Designing a nanobody against a PqqD family protein

The starting design is a 124-residue nanobody that meets its target, a PqqD family protein from an Omnitrophica bacterium, mainly through CDR3. All structures and binding outcomes here come from computation, and none has been measured.

Target sequence: MDLSQRYTIDKDKVTYRIIDNEAVILNLDNGYYYSLNEVGTRIWEAIDKQKDLSQILNFLKEEHQLPERQLKSDLMGLVKDLEKEELIGTYEPQQRLAGLHKITA

Starting nanobody, numbered sequentially rather than by an antibody scheme: QVQLVESGGGSVQAGGSLRLSCAASGSTYSINTMAWFRQAPGKGREGVAVIQNGRIAYDAVKGRFTISQDNAKNTLYLQMNSLKPEDTAMYYCAAIASLLNPFNVDNPSFYNYWGQGTQVTVSS

Backbone model:
Amino acid sequence: MDLSQRYTIDKDKVTYRIIDNEAVILNLDNGYYYSLNEVGTRIWEAIDKQKDLSQILNFLKEEHQLPERQLKSDLMGLVKDLEKEELIGTYEPQQRLAGLHKITA
Amino acid sequence: QVQLVESGGGSVQAGGSLRLSCAASGSTYSINTMAWFRQAPGKGREGVAVIQNGRIAYDAVKGRFTISQDNAKNTLYLQMNSLKPEDTAMYYCAAIASLLNPFNVDNPSFYNYWGQGTQVTVSS
């Protein structure tokens, strides 16, 4: 069930700015940088808000008149490319809270 | 899938001109970047010129080579003028089909579609 997956942006390794509705993204580890068009930027922002892929796909279907299979292909393609470039990673919820914050309480 | 087919290569004397063409077919709607790379004998592939999102994003041989594409963005051109023997190489058309647009567009590792290449030979 790939659509239930969530990804995160590690803000210690990746920084970005949105200029004219298009994201400009810098990988701080290797100095590579990228842009996204308006559609890609909407996807990027949703990932930063920790939406899962099904939520993002539904959002895209409401805004675009493209076939669902095309929107899903574009979404999965972008996620694959972002992951390849180490701009996003698998969401690891509660690991920090479960491991580290238990000790401090 | 995207298919790229180059044409227009050949042999020419130094100072001559050639015009390369690259026809793109298939699922071309997601192509954001099209480029010419070249590879001389014993060397790696190097970027020659790149169009990204309708604008020239890289041009290693400015003043002699001109990259362009038609309004449909299905055909990429490279006009090569004042050719020199060091321009001898296999010339490749390449494309990035992605929503993610790298700014390091002369890096061949970002390109997921490649043509078979067309040979350009410049004799002195």
């Amino acid at each position: 069930m790939d659509l239930s997956q969530r990804y995160t942006i590690d803000k210690d390794k990746v920084t970005y700015r949105i200029i004219d509705n298009e994201a400009v993204i810098l990988n701080l580890d290797n100095g590579y940088y990228y842009s996204l068009n308006e559609v890609g930027t909407r996807i990027w922002e949703a990932i930063d808000k920790q939406k899962d892929l099904s939520q993002i796909l539904n959002f895209l279907k409401e805004e675009h008149q493209l076939p669902e299979r095309q929107l899903k292909s574009d979404l999965m393609g972008l996620v694959k490319d972002l992951e390849k470039e180490e701009l996003i990673g698998t969401y690891e919820p509660q690991q920090r809270l479960a491991g580290l914050h238990k000790i401090t309480a | 899938q995207v298919q790229l087919v180059e044409s227009g290569g050949g042999s020419v004397q130094a100072g001559g001109s050639l015009r390369l063409s690259c026809a793109a077919s298939g699922s071309t709607y997601s192509i954001n970047t099209m480029a010419w790379f070249r590879q001389a004998p014993g060397k790696g592939r190097e970027g020659v010129a790149v169009i990204q999102n309708g604008r020239i994003a890289y041009d290693a041989v400015k003043g002699r080579f001109t990259i362009s594409q038609d309004n449909a963005k299905n055909t990429l051109y490279l006009q090569m003028n004042s050719l020199k023997p060091e321009d001898t190489a296999m010339y490749y058309c390449a494309a990035i089909a992605s929503l993610l647009n790298p700014f390091n567009v002369d890096n061949p590792s970002f390109y997921n579609y490649w043509g078979q290449g067309t040979q350009v030979t410049v004799s002195s």

CDR3 lies along a target strand, with backbone hydrogen bonds from N101 to the target's S35 and from F103 to its Y33. The binder's L100 sits between that strand and a helix, among target residues Y34, L36, D81, L82, E85 and L87. Beside it, S98 hydrogen bonds to the target's D81 and L99 rests on its L78. The binder's P102, F103, N104 and F110 cover the target's run of tyrosines, Y32 to Y34. Each round modifies the baseline, meaning the best design so far.

1. N101→Y and F103→M, both in CDR3, are expected to hurt. The backbone bonds to the target strand survive, and Y101 adds contact with the target's S35. However, M103 loses the phenylalanine's contact with S35, and the binder's N104 leaves the target's Y32. A flexible methionine may cover the strand less well than a ring, though either substitution could be responsible.

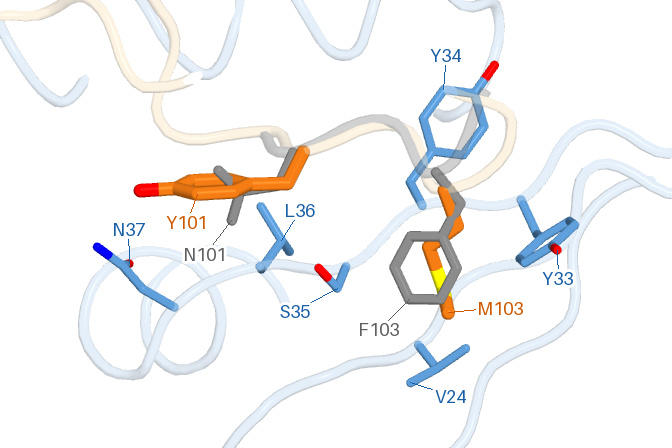
F103→M and N101→Y near target Y33, Y34 and S35, with old side chains in gray, new ones in orange and target residues in blue. Here and below, any dashes link polar atoms that lie close in one sampled model; the text goes by what most predictions agree on, which may be fewer bonds.

2. For N101→I alone, the predicted effect is positive. The backbone bond to the target's S35 is unchanged and no contact is added, so the contacts do not explain the gain. One possibility is that the β-branched isoleucine favors the extended backbone needed for strand pairing. I101 joins the baseline.

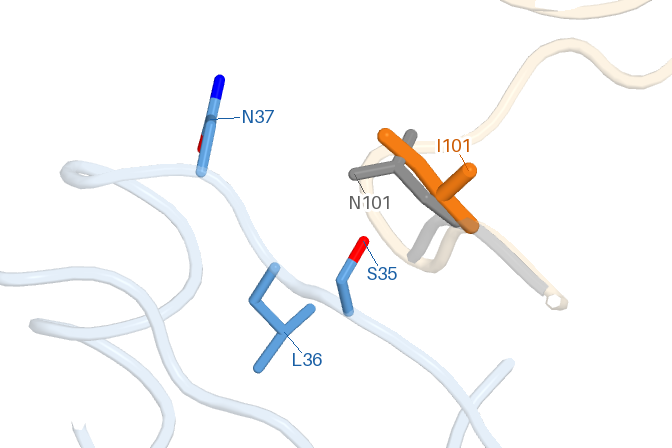
N101→I beside target S35, L36 and N37.

3. S98→E with S109→A, both in CDR3, is expected to hurt badly. The variant cannot be placed reliably on the target. In the baseline, S98 hydrogen bonds to the target's D81 and S109 makes a backbone hydrogen bond to its K84. A glutamate next to D81 would plausibly be repelled, but the two substitutions are not separated.

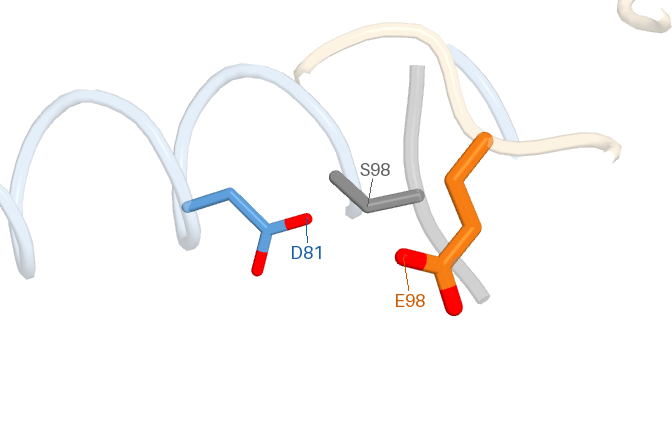
S98→E next to target D81.

4. The predicted effect of L100→F and F103→V is strongly negative. No dependable binding mode emerges, so there are no new contacts to read. A phenyl ring may be too bulky for the hydrophobic pocket L100 occupies, while valine offers the target's Y33 and Y34 much less surface than F103 does.

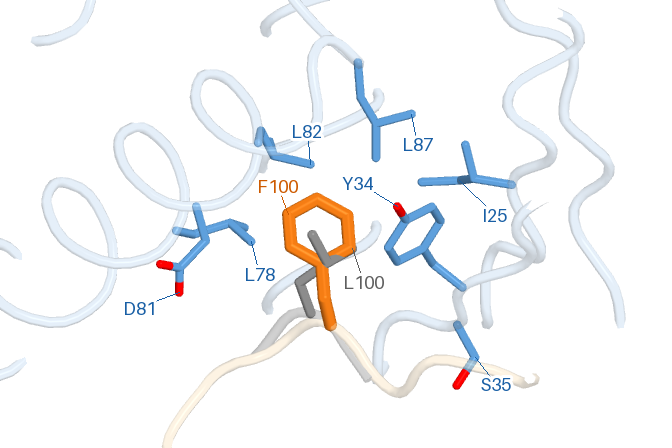
L100→F, with the variant laid onto the earlier design's pose, among target Y34, L78, D81, L82 and L87.

5. Combining I101→L with F103→I is expected to hurt. Both residues keep their backbone bonds to the strand, but I103 no longer reaches the target's S35, and the binder's S109 loses its bond to the target's K84. Giving up the ring at 103 or the β-branch at 101 could each contribute.

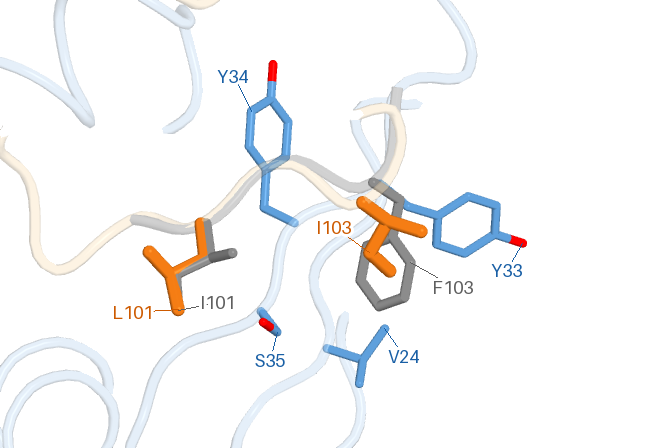
F103→I and I101→L along target Y33, Y34 and S35.

6. Y29→R and S30→R, in CDR1, are expected to help. Previously Y29 only grazed the target's D74, and S30 had no lasting contact. Now both arginines form salt bridges with D74, and R29 also lies against the target's Q70. Long, positive side chains appear to suit this acidic spot on the helix, extending the interface beyond CDR3. Both are carried forward.

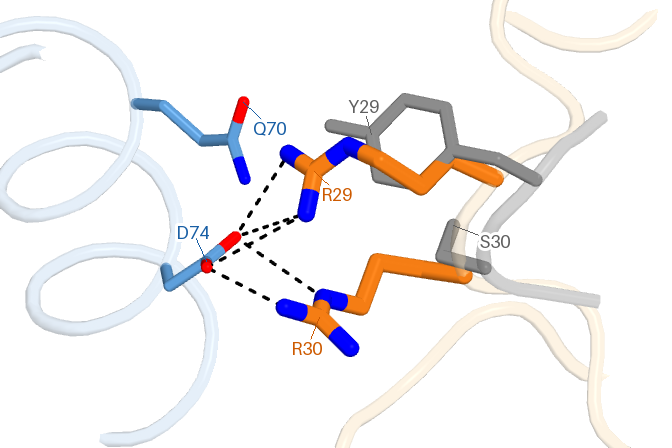
Y29→R and S30→R near target Q70 and D74.

7. S98→T has a negative predicted effect. Threonine keeps a hydroxyl, yet the hydrogen bond to the target's D81 fades to a marginal contact, and the binder's R29 loses its hold on the target's Q70 and D74. The extra methyl group may misalign the hydroxyl and shift the nanobody against the helix.

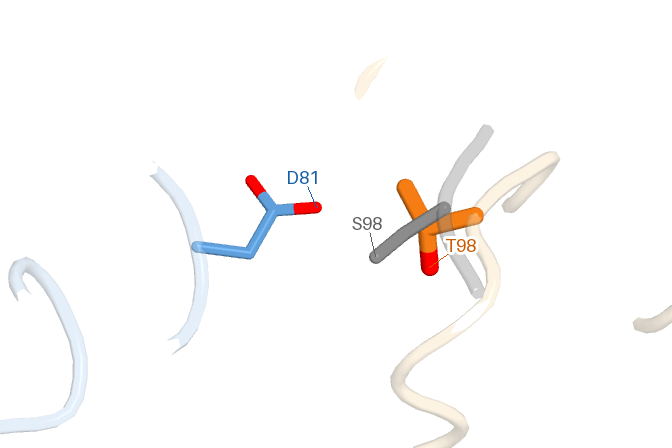
S98→T next to target D81.

8. With R29→H and L100→Y, the predicted effect is strongly negative. The complex has no trustworthy arrangement. Histidine is shorter than arginine and mostly uncharged, a poor replacement in the salt bridge to the target's D74. Tyrosine again asks the leucine's pocket to take an aromatic ring, and the resemblance to round 4 makes crowding there a reasonable suspicion.

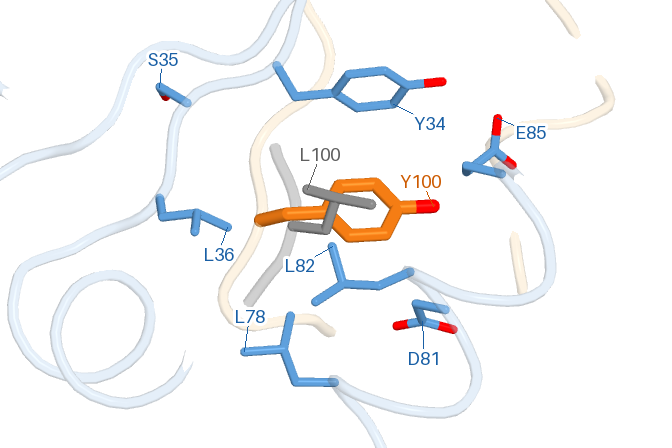
L100→Y among target Y34, L36, L78, D81, L82 and E85.

9. On its own, L99→N is expected to hurt a great deal. In the baseline, this CDR3 leucine lies against the target's D74 and L78. Asparagine keeps the L78 contact and gains a hydrogen bond to the target's N37, but loses D74. The likely lesson is that this site values hydrophobic cover, and a new hydrogen bond does not pay for putting a polar amide there.

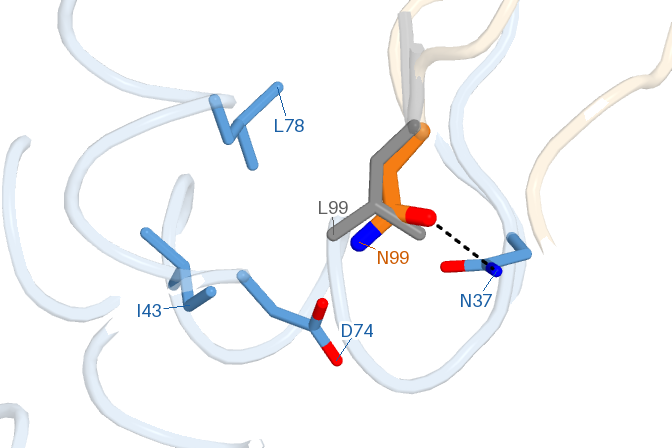
L99→N near target N37, D74 and L78.

10. F103→D and F110→K, both in CDR3, are expected to hurt. D103 adds a hydrogen bond to the backbone of the target's Y33 but leaves Y34 and S35. K110 forms a salt bridge with the target's E85 while also giving up Y34. The binder's N104 and N107 lose hydrogen bonds to the target's Y33 and Y32, respectively. Charged groups seem a poor exchange for rings over these tyrosines.

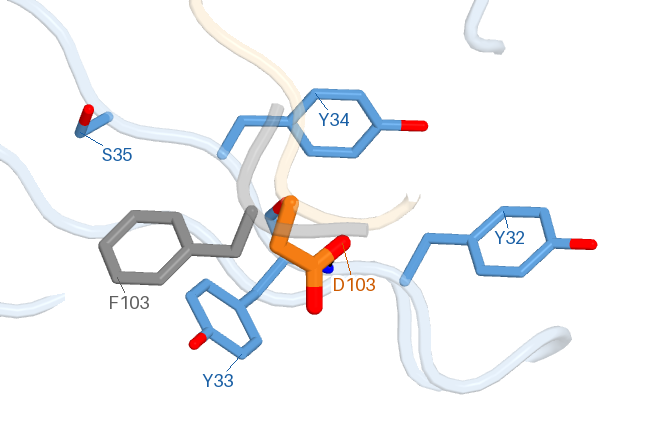
F103→D against target Y32, Y33, Y34 and S35.

11. For N53→L in CDR2 and S109→R in CDR3, the predicted effect is positive. S109 only brushes the target's K84 in the baseline, whereas R109 lies against its Y32 and forms a salt bridge with its E85. Arginine suits such a site because it can both cover a ring and pair with a carboxylate. Position 53 makes no steady contact before or after, so R109 is the likelier cause, although it is not tested alone. Both enter the baseline.

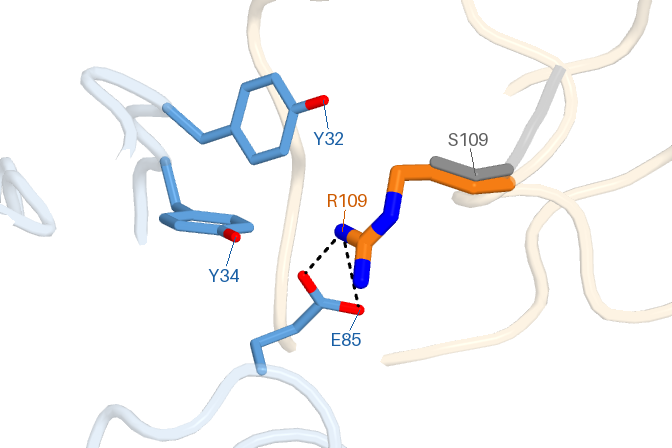
S109→R near target Y32, Y34 and E85.

12. F103→L together with F110→G is expected to hurt. L103 preserves the phenylalanine's contacts with the strand, but G110 loses those with the target's Y32, Y34 and E85. That points toward the missing ring at 110, and glycine may also loosen the loop.

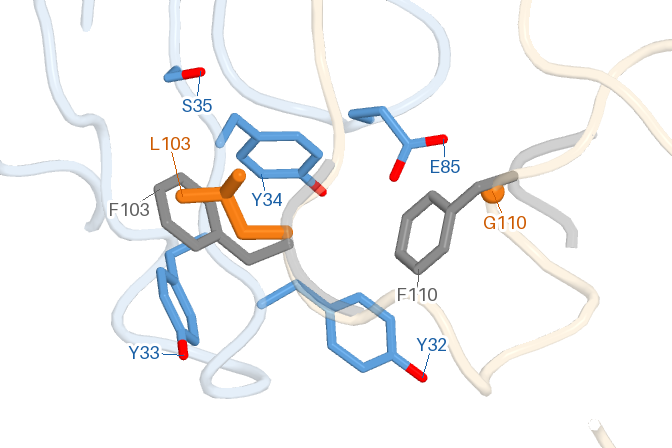
F103→L and F110→G near target Y32 to S35 and E85.

13. The predicted effect of F103→Y and F110→K is negative. Y103 keeps the target's Y33 but loses Y34 and S35. K110 stays on the target's Y32, hydrogen bonds to Y34 and forms a salt bridge with E85, yet the binder's N107 and R109 both lose Y32. With R109 already paired to E85, another positive charge may add little while disturbing its neighbors.

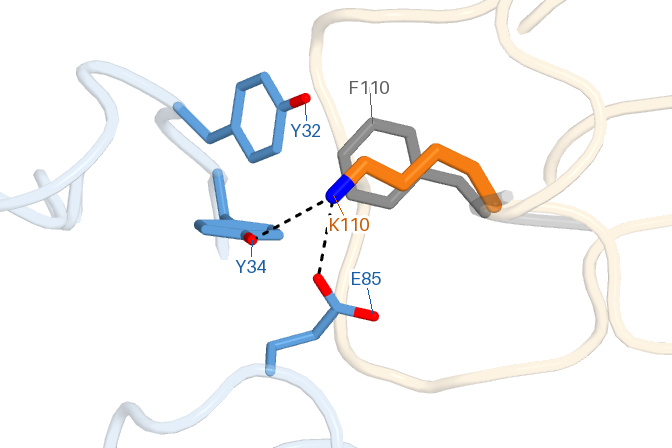
F110→K near target Y32, Y34 and E85.

14. Making L99→A and F110→W is expected to hurt. A99 still touches the target's L78 but no longer reaches D74. W110 keeps the phenylalanine's partners, while the binder's P102 comes off the target's Y34, and N104 and N107 come off its Y32. Reduced cover at 99 and a larger ring displacing the loop are both plausible causes.

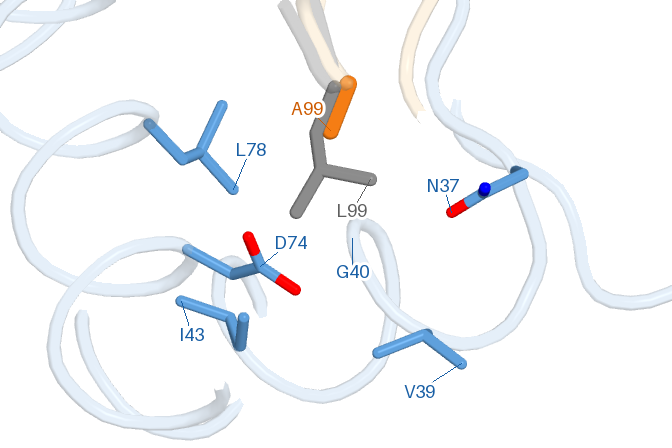
L99→A near target N37, D74 and L78.

15. L100→A and I101→Y have a strongly negative predicted effect. Alanine makes only faint contact with the target's S35, L36 and L78, leaving the pocket largely empty. Y101 keeps the backbone bond and leans on S35, and the binder's L99 gains contact with the target's N37 and G40, including a backbone bond to N37. These additions do not compensate. Since Y101 accompanies a milder loss in round 1, the emptied pocket is probably the main problem.

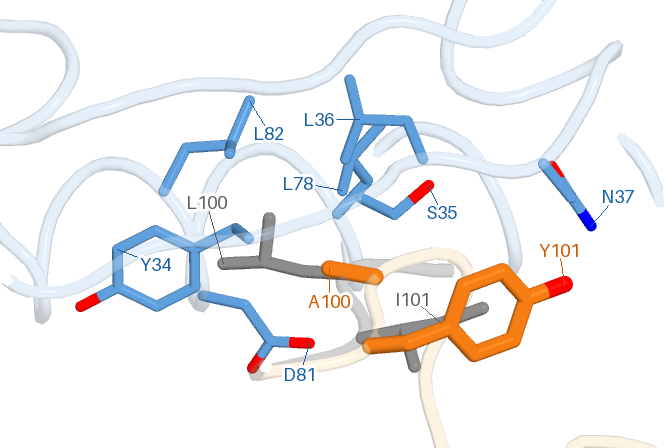
L100→A and I101→Y near target Y34, S35, L36, L78 and L82.

16. With L99→W and N104→A, the predicted effect is about neutral. W99 keeps the target's D74 and L78 and extends to its N37, while A104 still contacts its Y32. Position 99 apparently has room for a larger hydrophobic group, and the amide at 104 may be dispensable, unless opposing effects cancel. Neither substitution is kept.

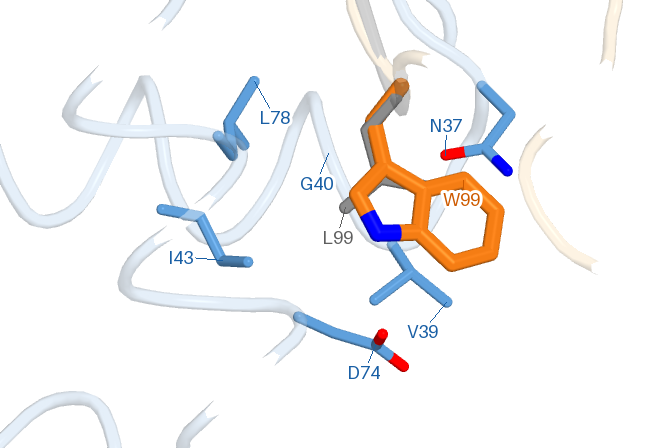
L99→W near target N37, G40, D74 and L78.

17. P102→M, in CDR3, is expected to hurt. Methionine still contacts the target's Y34, and the binder's I101 gains contact with its S35. But F103 loses its backbone bond to the target's Y33, and N107 and R109 lose its Y32. Proline's rigidity probably holds the loop in the shape those contacts require.

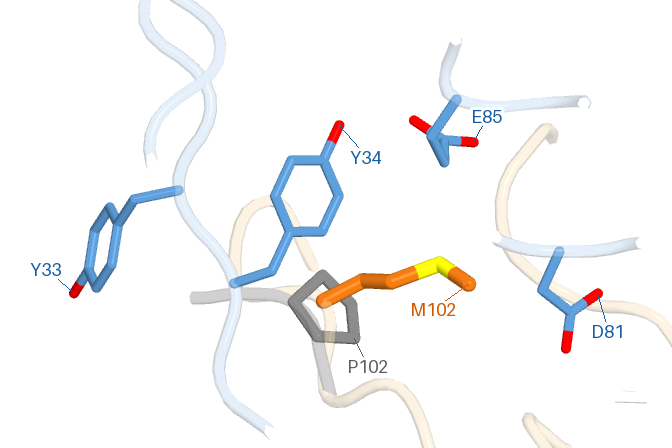
P102→M near target Y33, Y34, D81 and E85.

The best design is the baseline left by round 11, carrying Y29→R, S30→R, N53→L, N101→I and S109→R. It is predicted to bind far better than the starting design, and its interface is modelled with confidence.

Final nanobody: QVQLVESGGGSVQAGGSLRLSCAASGSTRRINTMAWFRQAPGKGREGVAVIQLGRIAYDAVKGRFTISQDNAKNTLYLQMNSLKPEDTAMYYCAAIASLLIPFNVDNPRFYNYWGQGTQVTVSS

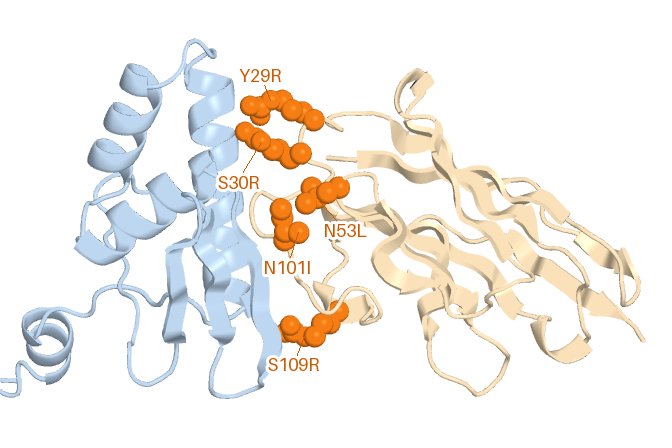
The whole final complex, with the target in pale blue, the binder in pale orange and side chains that differ from the start as orange spheres.

The predictions favor a binder whose CDR3 pairs with the target strand at Y33 and S35 and sets a leucine, at position 100, into the pocket lined by the target's Y34, L36, L82 and L87. Around that anchor they favor serine at 98 for the target's D81, a sizeable hydrophobic residue at 99 over its L78, isoleucine at 101 and proline at 102. Phenylalanines at 103 and 110 cover the target's tyrosines, although their replacements were only tried alongside other substitutions. At the edges, arginines at 29 and 30 meet the target's D74, and another at 109 meets its E85.

The predictions argue against an aromatic ring or alanine at 100, threonine or glutamate at 98, a polar or very small residue at 99, and losing the proline. They also disfavor trading the phenylalanines for charged side chains. On this target, new salt bridges look most useful when they come from positions that were doing little, leaving the hydrophobic center intact.